# A minibinder against heme oxygenase, one trial at a time

The surface covered here belongs to a heme oxygenase from Bacillaceae and takes in a helical stretch, the loop that follows it and neighbouring strands. The binder is a helical protein of 71 residues.

Target sequence: MYIVTNTVKVKEGFADGFIERFNRIGKIEEKAGFIGLEVLLTAGTTDYEEITIVTRWENKEGFLGWVGSEEFKESHAHRGGVPEFIIENKTTKYEVKVQRKPIIKEVAGS

Starting binder: MNEELAKAFEEIIKEVVKEFKKKYGSLGPEFVFGKAYEEAIKRLKEREGVSDKEINDEYFKKFAEVYYDLQ

Co-folded model of the target and the binder:
């Protein structure tokens, strides 16, 4: 599993509007190797707000297929610049090395 | 695109990323992606003689892959 995060610091008061952009099913859900997207609000910040967009992929090739897609191009290649409310942005890439899941107990011999 | 052109484009992308990181710093690779793509294509046309008609989705895909590998 390959995870890409984009952590964005925004001016206080702008997080809700930024997050709302992600409340819709988009084209990314249709892409091969896409596992999921989560939008996280960092707890306990003061004087700024921080959002992390987490995308989860079966492998790196799935992510690269997305960023090389026409759908990605339409949303990213023609942006006019950095919105003034954006203080900071960082992209981080992760390879999942260990994954543990809950034990699902079946009703056996009850 | 041929192997020589692909290598030239990759080197141009590295230049643009380095310069944009210096210019925009922590303001994030995602928000300047479009500007960086336009600059990389501009340099490719100037240095390698690629015409507007030759620029297609293969160039965009190559740019996106190299750009995000460098982040």

All structures and changes in binding described here are predicted, and none is measured. Each trial swaps binder residues in the template, the best design so far, and is compared with it.

## Trial 1: E65→D and Q71→R

Binder E65, in helix 3, packs against target L64, while Q71 at the chain's end grazes target K93. Together the swaps are predicted to make binding far worse. No reliable placement of the binder emerges, and the template stays. A shorter acid may miss L64, or arginine may repel K93; the pair cannot separate these possibilities.

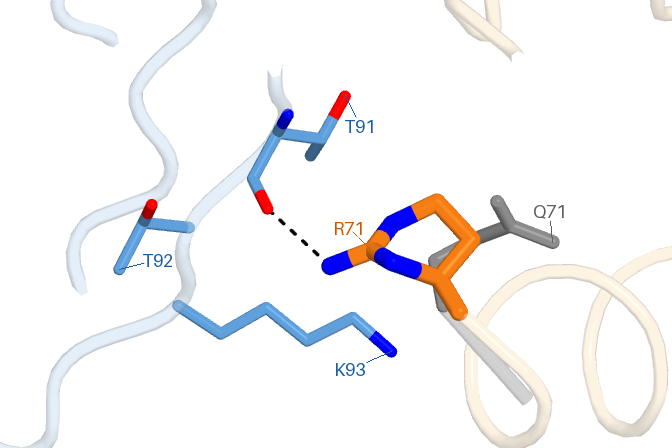
Q71→R near target T91, T92 and K93, with the old side chain gray, the new one orange and target residues blue. These views use one predicted model apiece and draw its polar contacts as dashes; a bond that most other predictions lack is treated as absent in the text.

## Trial 2: E30→N and K35→Q

In helix 2, E30 hydrogen-bonds to target N6 and H76 and packs against the latter; K35 brushes target G80 and G81. Given both swaps, the binder is expected to bind about as before. N30 keeps N6 but loses H76, while Q35 bonds to the G80 backbone. Loss and gain may cancel, and neither swap is kept.

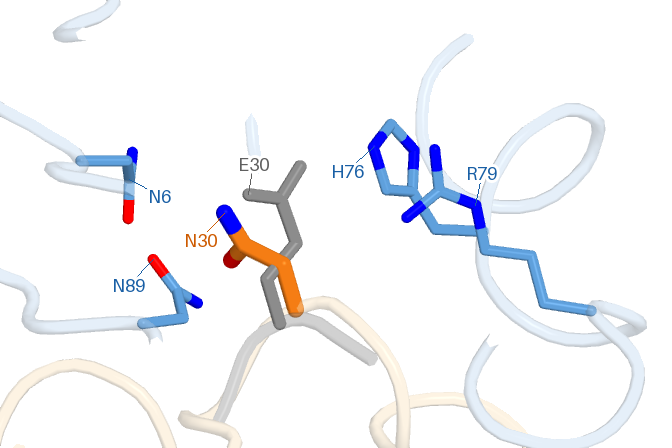
E30→N with target N6, H76, R79 and N89.

## Trial 3: F31→W

F31, in helix 2, nestles among target V8, F18, V82, P83, I86 and N89. As far as predicted binding goes, tryptophan is neutral. It trades V8 and N89 for target R21, and binder F33 loses target H76. This largely hydrophobic pocket seems to accept a bigger ring without rewarding it, so F31 stays.

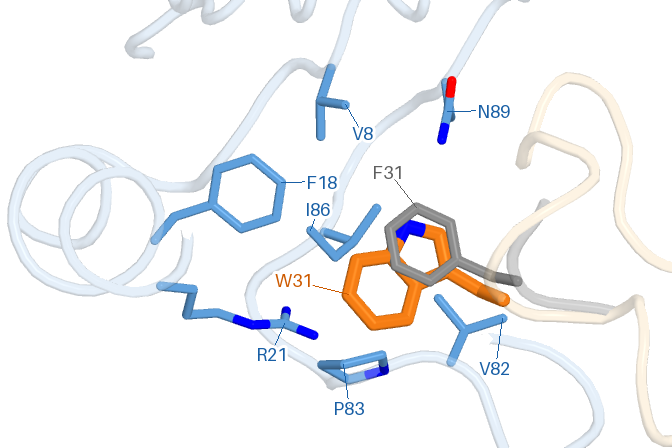
F31→W among target V8, F18, R21, V82, P83, I86 and N89.

## Trial 4: S26→T and Y68→G

Loop residue S26 rests on target E88 and pairs backbones with target N89. Y68, in helix 3, packs against target F63, V67 and F72, its backbone bonding to K93. Modelling suggests that the pair greatly hinders recognition. The complex becomes uncertain and both are dropped. Glycine removes a whole ring and tends to weaken helices, making it the likelier cause, though threonine may contribute.

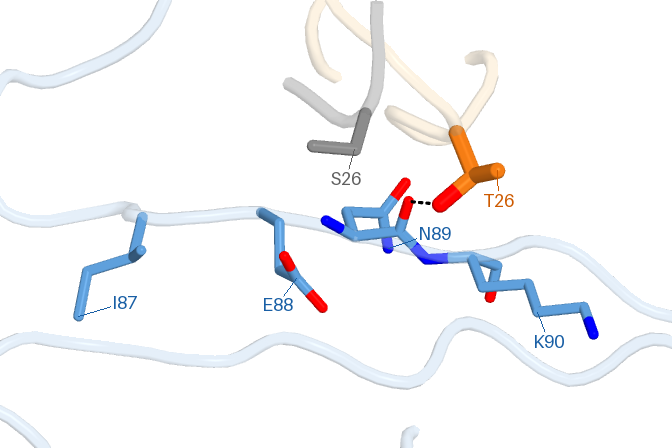
S26→T beside target I87, E88, N89 and K90.

## Trial 5: P29→A

P29, in the loop before helix 2, leans on target T91. The alanine variant is predicted to be affinity-neutral. A29 only skims T91 and N89, suggesting that proline's packing adds little. The template is unchanged.

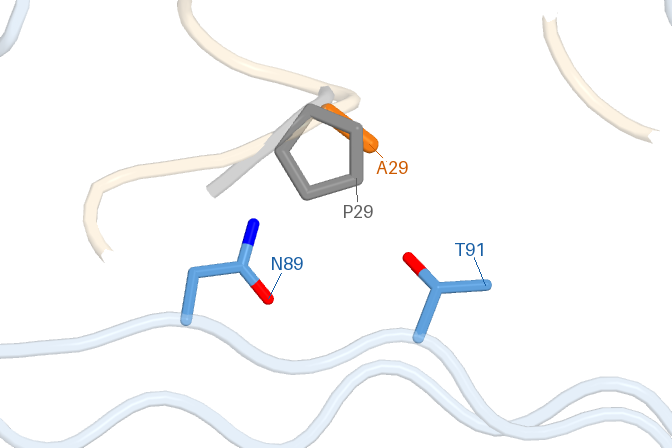
P29→A near target N89 and T91.

## Trial 6: E38→G and F60→M

E38, in helix 2, lightly touches target A77 and H78; F60, in helix 3, lies against target G68 and K73. These swaps are predicted to make the binder bind worse. Its position is no longer well defined, and both are discarded. Glycine may loosen the helix, or flexible methionine may replace a flat ring poorly.

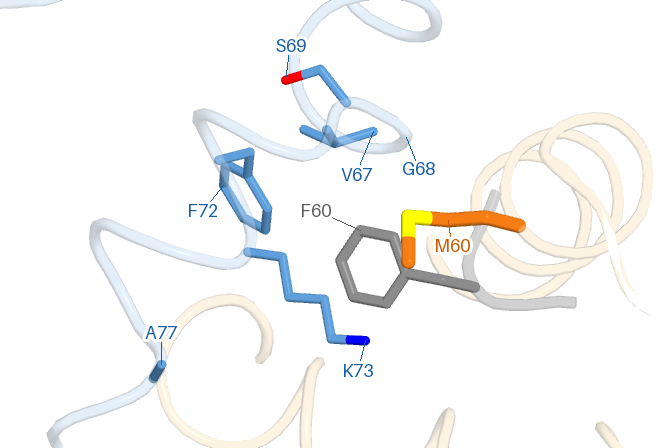
F60→M with target V67, G68, S69, F72, K73 and A77.

## Trial 7: K61→E

K61, in helix 3, packs against target G68. With glutamate here, the binder is expected to bind worse. No dependable pose is found, so lysine stays. The G68 contact does not explain the loss, though added negative charge near target E70 might.

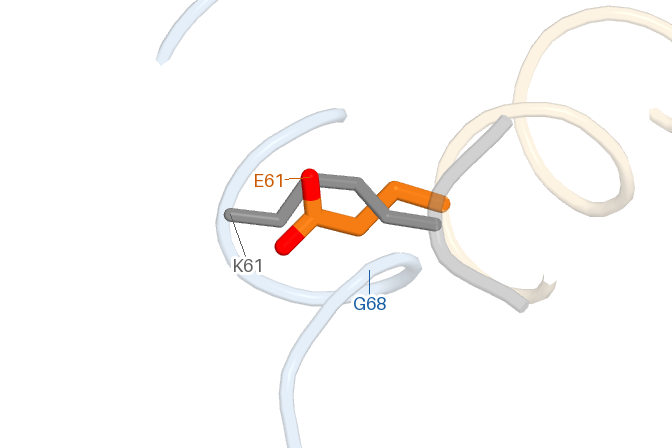
K61→E beside target G68.

## Trial 8: F60→E

This swap concerns only the ring that covers target G68 and K73. For predicted binding, it is strongly detrimental. The binder finds no convincing position, and F60 is retained. Although glutamate could in principle pair with K73, the site apparently prefers a broad nonpolar face, which can lie close against a glycine.

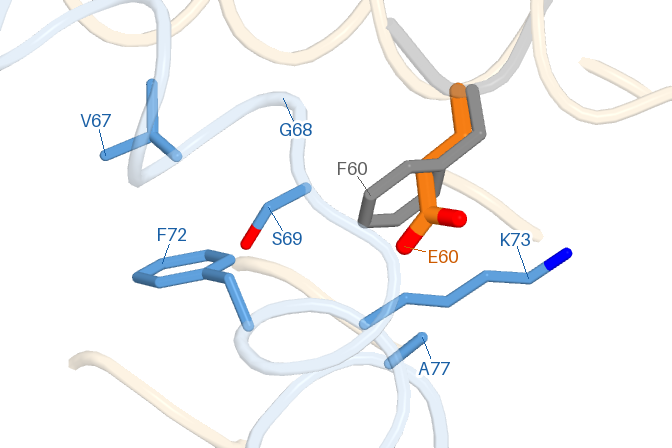
F60→E, laid onto the earlier design's pose, with target V67, G68, S69, F72, K73 and A77.

## Trial 9: K35→E

K35 makes only glancing contact with the target loop at G80 and G81. The model suggests that glutamate enhances recognition, and this variant becomes the template.

The contacts do not explain the gain. E35 just brushes G81, while binder F33 loses target A77, binder D57 its salt bridge to target K73, and binder D69 its backbone bond to target K93. Negative charge may simply suit a loop that carries target R79.

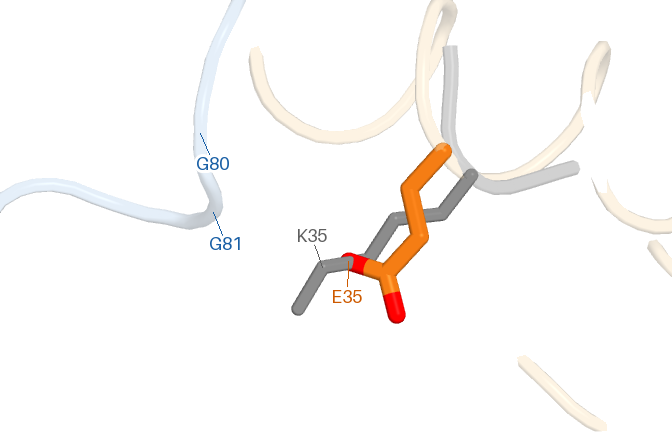
K35→E near target G80 and G81.

## Trial 10: Y24→L

Y24, in helix 1, packs against target V82. The leucine variant is computed to reduce affinity. It gives no trustworthy complex and is set aside. Leucine is hydrophobic too, so tyrosine's reach or flat shape may be what counts.

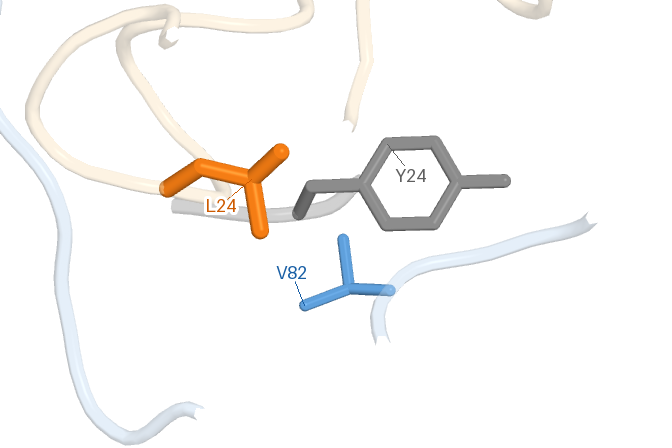
Y24→L beside target V82.

## Trial 11: F31→L and V32→F

F31 fills the pocket around target F18, V82 and I86, and its neighbour V32 grazes target V82. The pair makes predicted binding far worse. The binding arrangement becomes doubtful, and the template stands. Leucine may underfill the pocket, phenylalanine may crowd the target loop, or both.

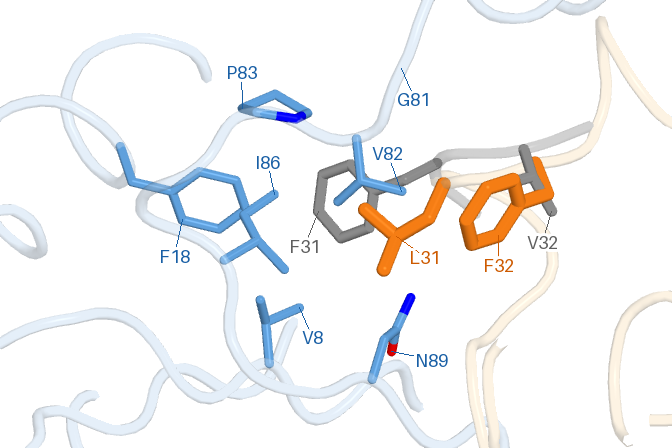
F31→L and V32→F with target V8, F18, G81, V82, P83, I86 and N89.

## Trial 12: E30→Q and F60→V

In this template, E30 hydrogen-bonds to target H76 and, through its backbone, to target N89; F60 still covers target G68 and K73. Given these swaps, the binder is predicted to bind worse.

Q30 merely packs against target N6, and V60 reaches only G68. Binder F31 also loses target F18, and binder F33 and G34 lose H76. Helix 2 appears less well seated, but either swap could be responsible, and neither is kept.

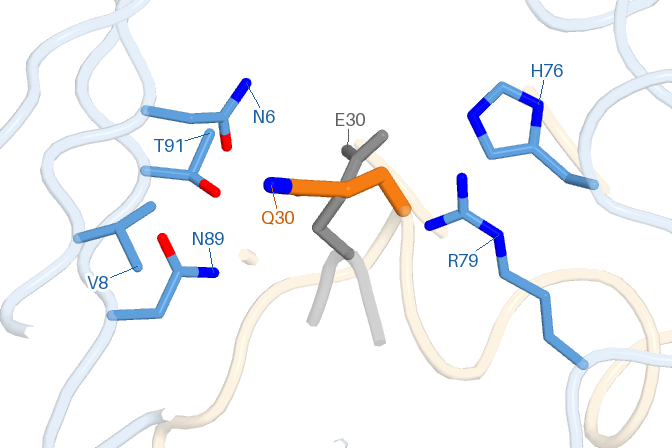
E30→Q with target N6, V8, H76, R79, N89 and T91.

## Trial 13: L27→R and E38→D

Loop residue L27 packs against target V82, I86 and I87, while E38 now has no steady partner. As far as predicted binding goes, the pair is beneficial, and both enter the template.

R27 still lies against V82 and hydrogen-bonds to the backbone of target P83 and I86, as arginine's long stem and polar tip allow. D38 packs against target R79 and forms a salt bridge with it. Binder G34 shifts its backbone bond from target H76 to R79, and binder E35 packs against R79 too. Both sites plausibly help, but their shares are unknown.

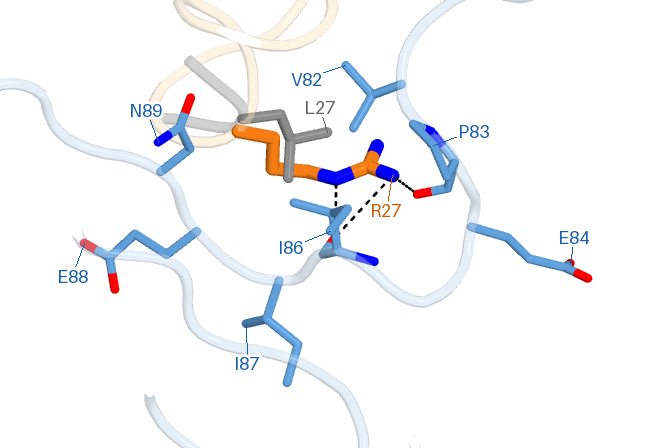
L27→R with target V82, P83, E84, I86, I87, E88 and N89.

## Trial 14: D57→N

D57, in helix 3, sits near the like charge of target E70. The model suggests that asparagine leaves recognition about the same. N57 only brushes target G68 and E70. The repulsion was probably mild, and D57 remains.

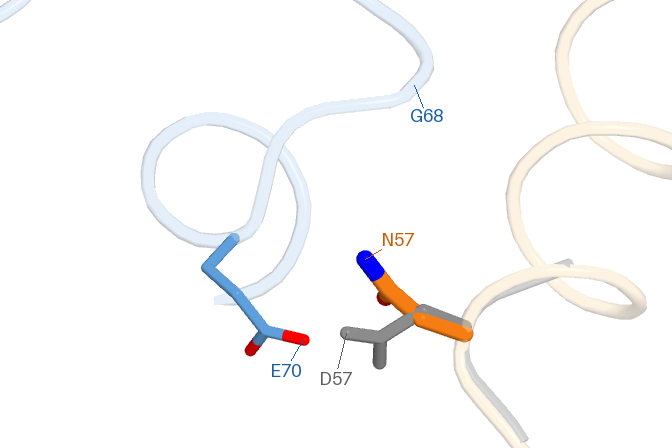
D57→N near target G68 and E70.

## Trial 15: A64→M

A64, in helix 3, rests on target V67. Methionine is predicted to reduce affinity. It additionally reaches target G68 and F72, but binder Y68 loses F72 and binder E30 loses its bond to target H76. The longer side chain seems to displace useful contacts, so alanine stays.

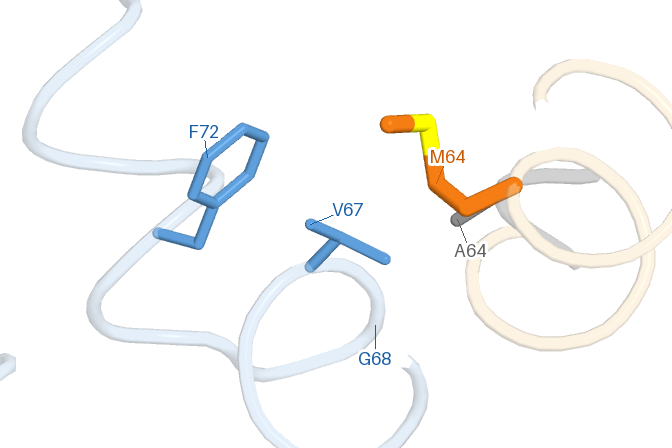
A64→M against target V67, G68 and F72.

## Trial 16: E11→A and P29→G

E11, in helix 1, has no steady target contact, and P29 now packs against target N89. Together the swaps are predicted to make the binder bind far better, and both are carried forward.

A11 has no steady contact either, and G29 hardly touches N89. However, the backbones of binder R27 and G28 now bond to N89, in place of E30's, and R27 packs against target I87. Glycine's flexibility may let the loop settle against the target strand, which would fit alanine's lack of effect in trial 5. A11 could also help by stabilizing its helix; neither swap is tested alone.

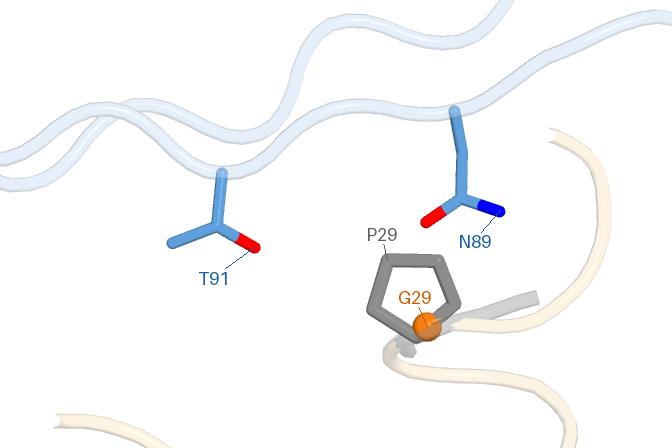
P29→G near target N89 and T91.

## Trial 17: N56→S and F60→Y

Loop residue N56 has no lasting target contact, while F60 lies on target G68 and K73. With these swaps, the binder is expected to bind about the same. S56 also finds no partner. Y60 preserves the packing and adds a hydrogen bond to the backbone of target V67. The ring seems to matter more than the hydroxyl, and the template stays.

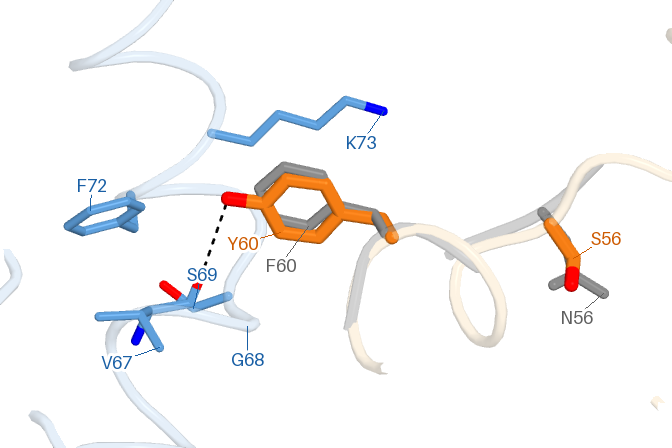
F60→Y, made with N56→S, beside target V67, G68, S69, F72 and K73.

## The resulting design

The best design is that of trial 16, carrying E11→A, L27→R, P29→G, K35→E and E38→D. It is predicted to bind far better than the start, with a confidently modelled interface.

Final binder: MNEELAKAFEAIIKEVVKEFKKKYGSRGGEFVFGEAYDEAIKRLKEREGVSDKEINDEYFKKFAEVYYDLQ

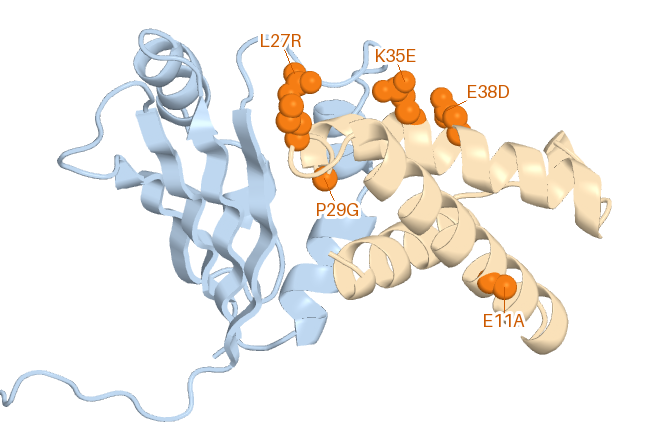
The whole final complex, with the target pale blue, the binder pale orange and side chains that differ from the start as orange spheres.

## What this target wants

The predictions favor a core of binder aromatics: phenylalanine or tryptophan at 31 in the pocket around target F18, phenylalanine or tyrosine at 60 over target G68 and K73, and Y24 against target V82. Y68 on target F63, V67 and F72 probably belongs here too, although it was changed only in a pair.

Around that core, they favor a binder loop whose backbone at 26–28 bonds to target N89, with R27 reaching the target backbone and glycine at 29. Acids at binder 35 and 38 suit the surroundings of target R79. Of these preferences, only E35 is supported by a single swap.

The predictions argue against an acid at binder 60 or 61, leucine at 24, and bulk at 64, where a small side chain appears to leave Y68 room to reach target F72.